# Substitutions in a minibinder against a Nocardiaceae protein

The target is a mycothiol-dependent maleylpyruvate isomerase metal-binding domain-containing protein from Nocardiaceae.

Target sequence: MTLDHLATIAREGDRLAAMPADALSAPVPTVPGWTLEHVVRHTGKVHRWVASVLRAGPGADVARIAREDVASLPKGPDALEAYRDSLRDVIEVLTETDPERPTETFVGLRTAAFWSRRTAHEVSVHRIDAADAVHAAGGPVPEPLDAESSADGIAELTELQYRFRLAADRIDPAAVGSTVHLHATDRADVEWVITLGEDGVTAHRGHEKSPVALRGDTAALYLTLWRRRPVEALDTVGDLAVARALLEASRF

Starting binder: DDFFDDDDEDDSEARRWFRKYMREYKDEIKDNLPMDDDQFDEFFREVEREYFRRYGSDPSEDEVERFMDNLFIDIMLDPDADPDSIVSRFLR

All structures and binding effects here are computed predictions, with no laboratory measurement behind them.

## D31I+R66K

Problem: Binder Asp31, in helix 1, forms a salt bridge with target Arg41 and a hydrogen bond to Ser72. Binder Arg66, in helix 3, has no stable contact. Which way does D31I+R66K push predicted binding?

Solution: Sharply downward, so the starting design remains the reference. Ile31 merely packs against Arg41, and Lys66 stays unengaged. Losing the aspartate's polar contacts is the likely cost, though neither substitution is tested alone.

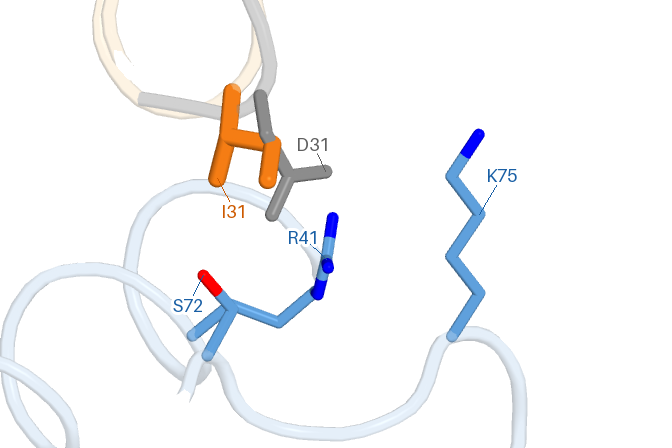
D31I near target Arg41, Ser72 and Lys75, with the old side chain gray, the new one orange and target residues blue. Each close-up shows one of several predicted models, with close polar atoms joined by dashes; the text counts only contacts that most of the models share.

## E28I+A81V

Problem: In binder helix 1, Glu28 pairs with target Lys45, while the binder's loop residue Ala81 grazes target Phe252. Does E28I+A81V do anything to predicted binding?

Solution: Not really, and the reference stays. Ile28 only brushes target Lys45 and Arg67, and Val81 finds no lasting partner. The Lys45 salt bridge seems dispensable, although a new hydrogen bond from binder Ser88 to target Asp169 may compensate.

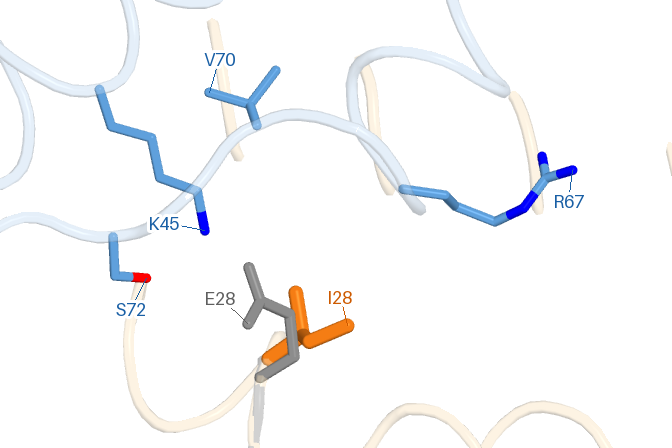
E28I beside target Lys45, Arg67, Val70 and Ser72.

## D84E

Problem: Asp84, in binder helix 4, lightly touches target Arg170. What happens to predicted affinity with D84E?

Solution: It holds steady, and Asp84 is kept. The longer glutamate makes no persistent contact, suggesting that the original touch matters little.

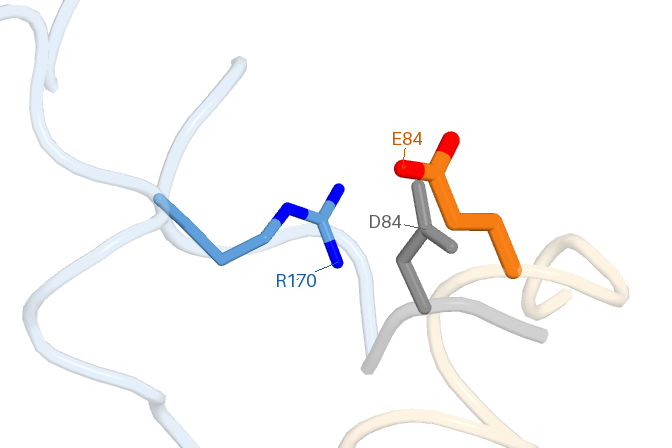
D84E near target Arg170.

## D69F

Problem: Asp69, in binder helix 3, packs against target Ala63 and forms a salt bridge with Arg67, but also sits near the like-charged Asp61. Would the D69F variant be expected to bind less well than the reference?

Solution: Yes, much less well, and it is dropped. The variant cannot be placed reliably on the target, so its contacts are unknown. Plausibly, the ring is too bulky here and cannot replace the charge pairing.

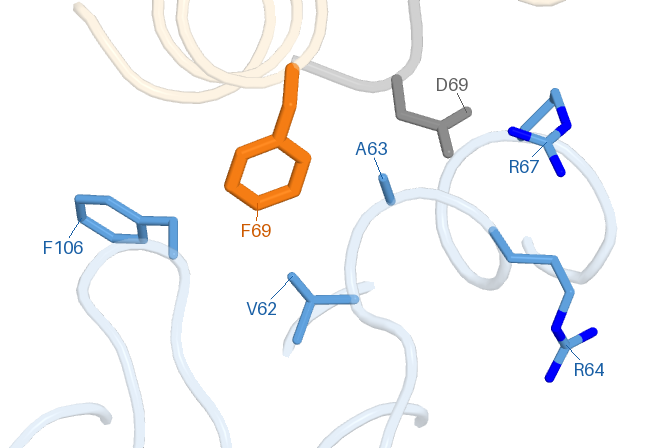
D69F with target Val62, Ala63, Arg64, Arg67 and Phe106.

## D80Y

Problem: The binder's loop residue Asp80 just reaches target Val31. In which direction does D80Y move modelled binding?

Solution: Nowhere much, so the reference stands. Tyr80 rests against target Pro32. Aromatic rings often pack well on proline, but this contact apparently adds little.

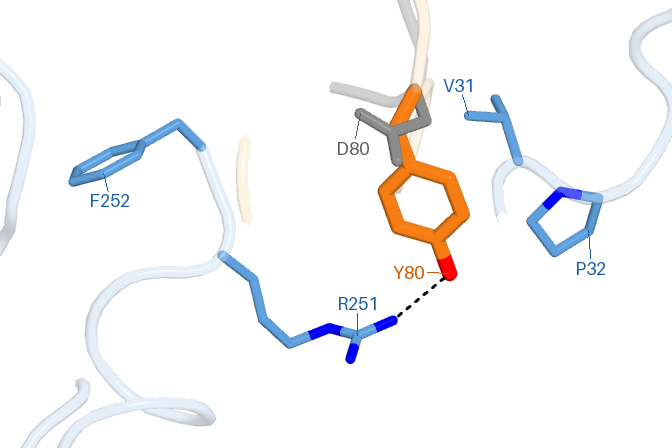
D80Y among target Val31, Pro32, Arg251 and Phe252.

## S88R

Problem: Ser88, in binder helix 4, skims target Ala167 and Asp169. Does S88R change predicted binding at all?

Solution: Not appreciably, and Ser88 stays. Arg88 gains a salt bridge with target Asp169 but approaches the positive Arg170, so attraction and repulsion may cancel.

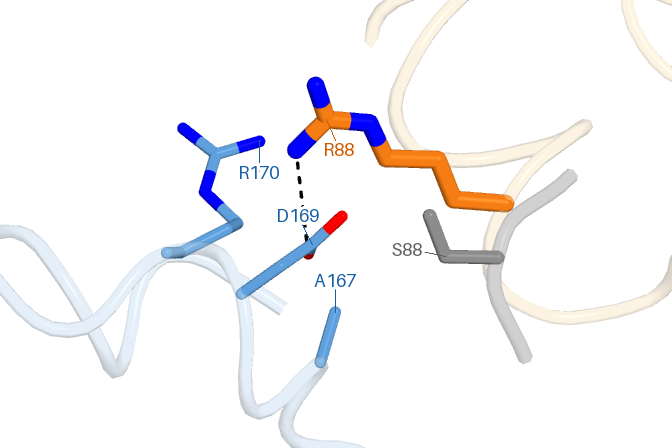
S88R beside target Ala167, Asp169 and Arg170.

## F72E

Problem: Phe72, in binder helix 3, lies against target Ala66 and Arg67. How does computed affinity respond to F72E?

Solution: It falls, and the substitution is discarded. Glu72 hardly reaches Arg67, and binder Glu65 loses its salt bridge to that arginine. Despite the nearby positive charge, this spot appears to favor nonpolar packing.

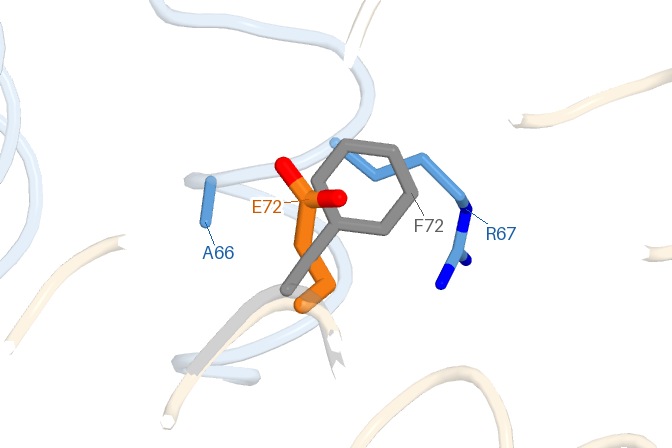
F72E next to target Ala66 and Arg67.

## F72L+L77I

Problem: Along with Phe72 on target Ala66 and Arg67, binder helix 3 places Leu77 against target Trp49, Phe106 and Arg165. Is F72L+L77I predicted to bind less well than the reference?

Solution: No, about as well, and the reference is unchanged. Both new side chains keep the same partners, although contacts shift around binder Pro79. Together with F72E, this suggests that position 72 needs a hydrophobic side chain, not necessarily a ring.

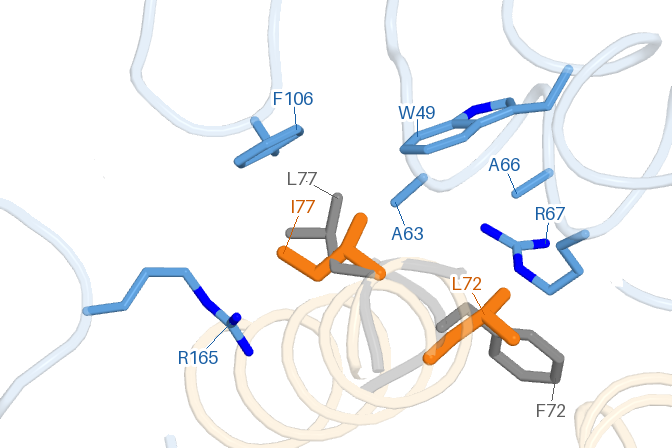
F72L+L77I against target Trp49, Ala63, Ala66, Arg67, Phe106 and Arg165.

## F44H

Problem: Phe44, in binder helix 2, has no regular contact with the target. Where does F44H send predicted binding?

Solution: Upward, and this variant becomes the reference. His44 is also out of contact, so direct interactions do not explain the gain. An effect on the binder's own packing is possible.

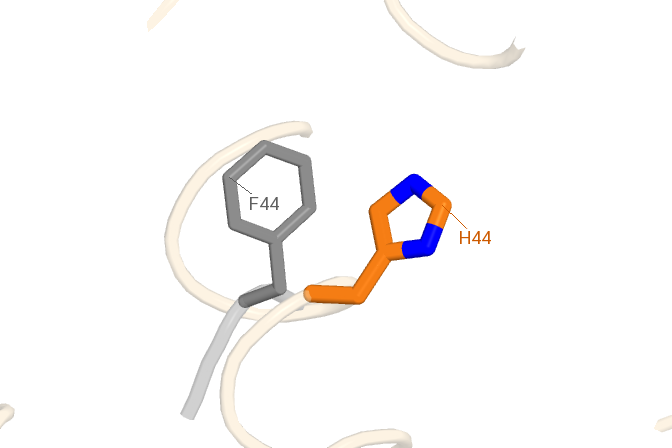
F44H, with no target residue close enough to draw.

## D36E+P79G

Problem: Both positions lie in binder loops. Asp36 has no stable target partner. In the current reference, Pro79 packs against target Trp226, and its backbone hydrogen-bonds to Arg228. Does D36E+P79G affect modelled binding?

Solution: Yes, it strengthens it, and both substitutions join F44H in the reference. Glu36 remains unengaged, and Gly79 only grazes target Arg165 and Phe252. Neighboring binder Asp78, however, now packs against and hydrogen-bonds to target His42, despite approaching the negative Glu122. Glycine's flexibility may let the loop settle differently, but neither substitution can be credited alone.

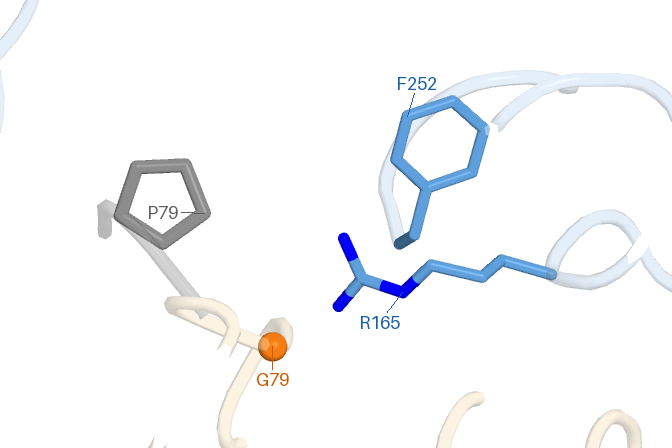
P79G near target Arg165 and Phe252, with the old binder laid onto the new pose.

## P34E+F40R

Problem: The binder's loop residue Pro34 rests on target His38, while Phe40, in binder helix 2, makes no sustained target contact. What becomes of predicted affinity with P34E+F40R?

Solution: It falls, so neither is kept. Glu34 hydrogen-bonds to target His38 and pairs with Arg41, but sits near the like-charged Glu37. Arg40 gains no partner. The salt bridges from binder Glu28 to target Lys45 and binder Glu65 to target Arg67 disappear. Either substitution could be responsible.

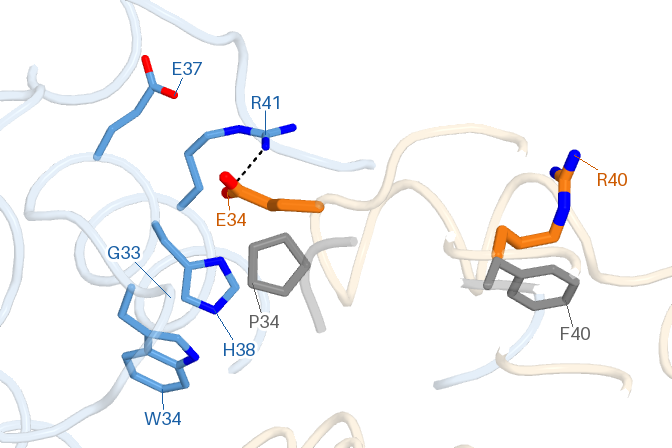
P34E+F40R with target Gly33, Trp34, Glu37, His38 and Arg41.

## F40R

Problem: Here only binder Phe40, which has no consistent target partner, is replaced. Would F40R be expected to bind less well than the reference?

Solution: Yes, far less well, and Phe40 stays. Arg40 does not engage the target, yet binder Glu28, Asn32 and Leu77 lose polar contacts with target Lys45, His38 and Arg165, respectively. The phenylalanine may support the binder's fold. F40R could therefore account for the previous loss, with P34E perhaps softening it.

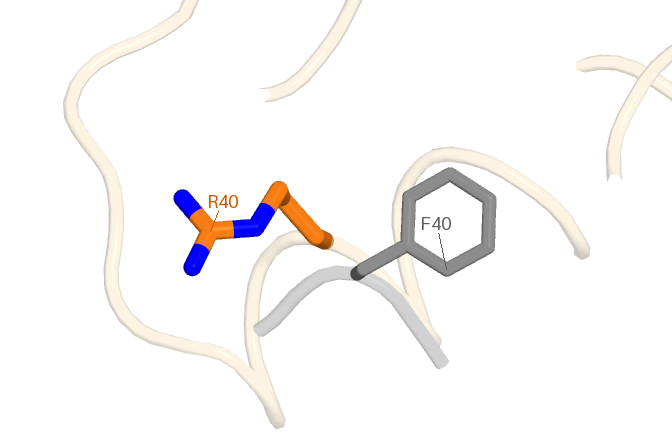
F40R, with no target residue near enough to show.

## R53E

Problem: Arg53, in binder helix 2, forms no lasting target contact. In which direction does the charge reversal R53E push predicted binding?

Solution: Neither way, and the reference holds. Glu53 is similarly unengaged. Adjacent binder Arg54 loses its salt bridge with target Asp169, apparently at little cost.

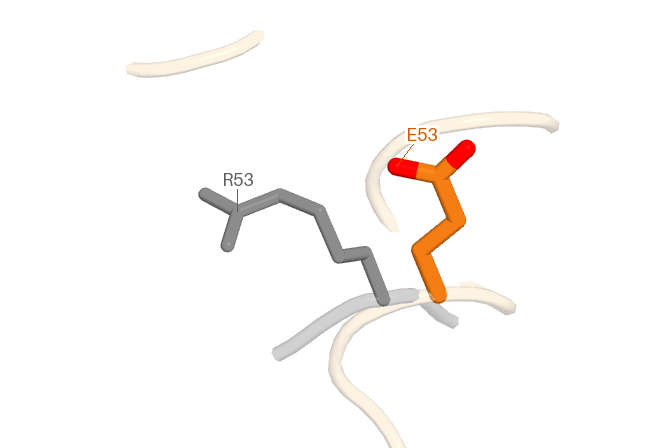
R53E, with no target residue within drawing distance.

## Y25N

Problem: Tyr25, in binder helix 1, packs against target Arg67 and hydrogen-bonds to both it and Glu68. Does Y25N do anything to computed binding?

Solution: Not really, so Tyr25 is retained. Asn25 loses the Glu68 bond but keeps both interactions with Arg67, and binder Asp31 gains a salt bridge with target Lys75. A smaller polar side chain seems sufficient.

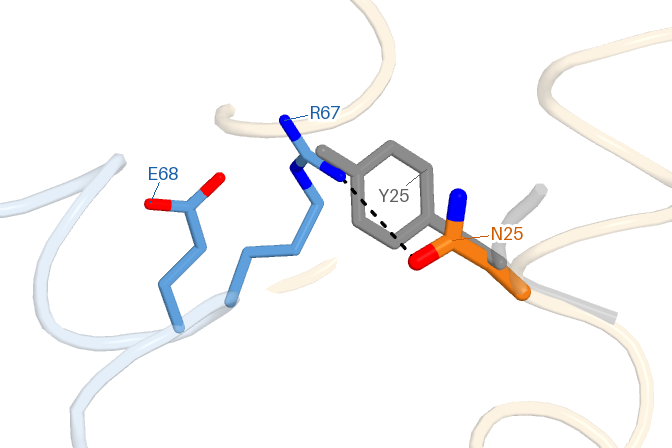
Y25N beside target Arg67 and Glu68.

## R92F

Problem: The binder's C-terminal Arg92 hydrogen-bonds to the backbone of target Leu166 and packs against Ala167. What happens to predicted affinity when R92F is introduced?

Solution: It stays about level, leaving the reference in place. Phe92 keeps neither contact, suggesting that this chain end contributes little.

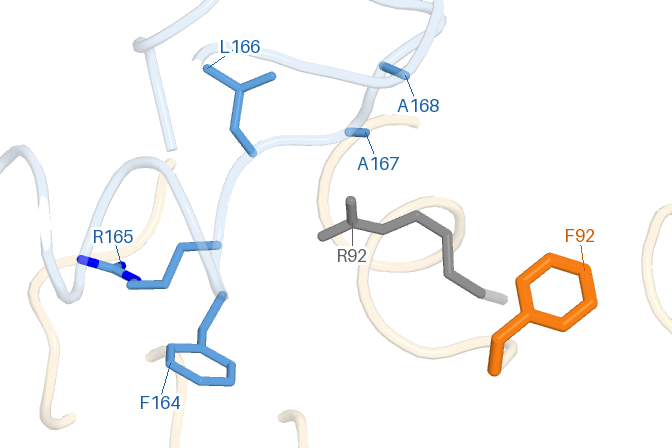
R92F near target Phe164, Arg165, Leu166, Ala167 and Ala168.

## What the target wants

The best design carries D36E+F44H+P79G. It is predicted to bind far better than the start, with a confidently modelled interface.

Final binder: DDFFDDDDEDDSEARRWFRKYMREYKDEIKDNLPMEDDQFDEFHREVEREYFRRYGSDPSEDEVERFMDNLFIDIMLDGDADPDSIVSRFLR

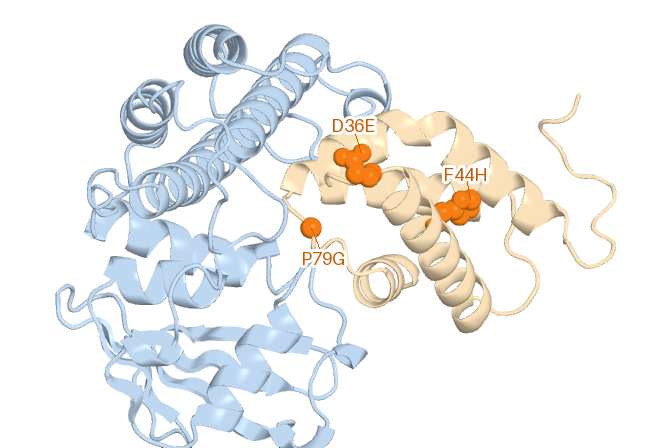
The final complex, with the target pale blue, the binder pale orange and the changed side chains as orange spheres.

The predictions favor a hydrophobic face on binder helix 3. Phe72 covers target Ala66 and Arg67, while Ile73, Met76 and Leu77 gather around target Trp49. Leucine at 72 and isoleucine at 77 are tolerated together, but Ile73 and Met76 are untested.

Around that face, the predictions favor acidic binder residues opposite target arginines: Asp69 with Arg67 and, less certainly, Asp31 with Arg41. Binder Glu65 and Asp74 also pair with target Arg67 and Arg165, though neither is varied. In the following loop, binder Asp78 hydrogen-bonds to target His42 and His126, and binder Asp80 meets target Arg251 and Phe252.

Away from direct contact, the models prefer histidine at binder position 44, phenylalanine at 40, and Glu36 combined with a flexible Gly79. Binder positions 25, 53, 84, 88 and 92 appear forgiving. The predictions argue against a bulky ring at 69, an acid at 72, arginine at 40, and probably the removal of the charge at 31.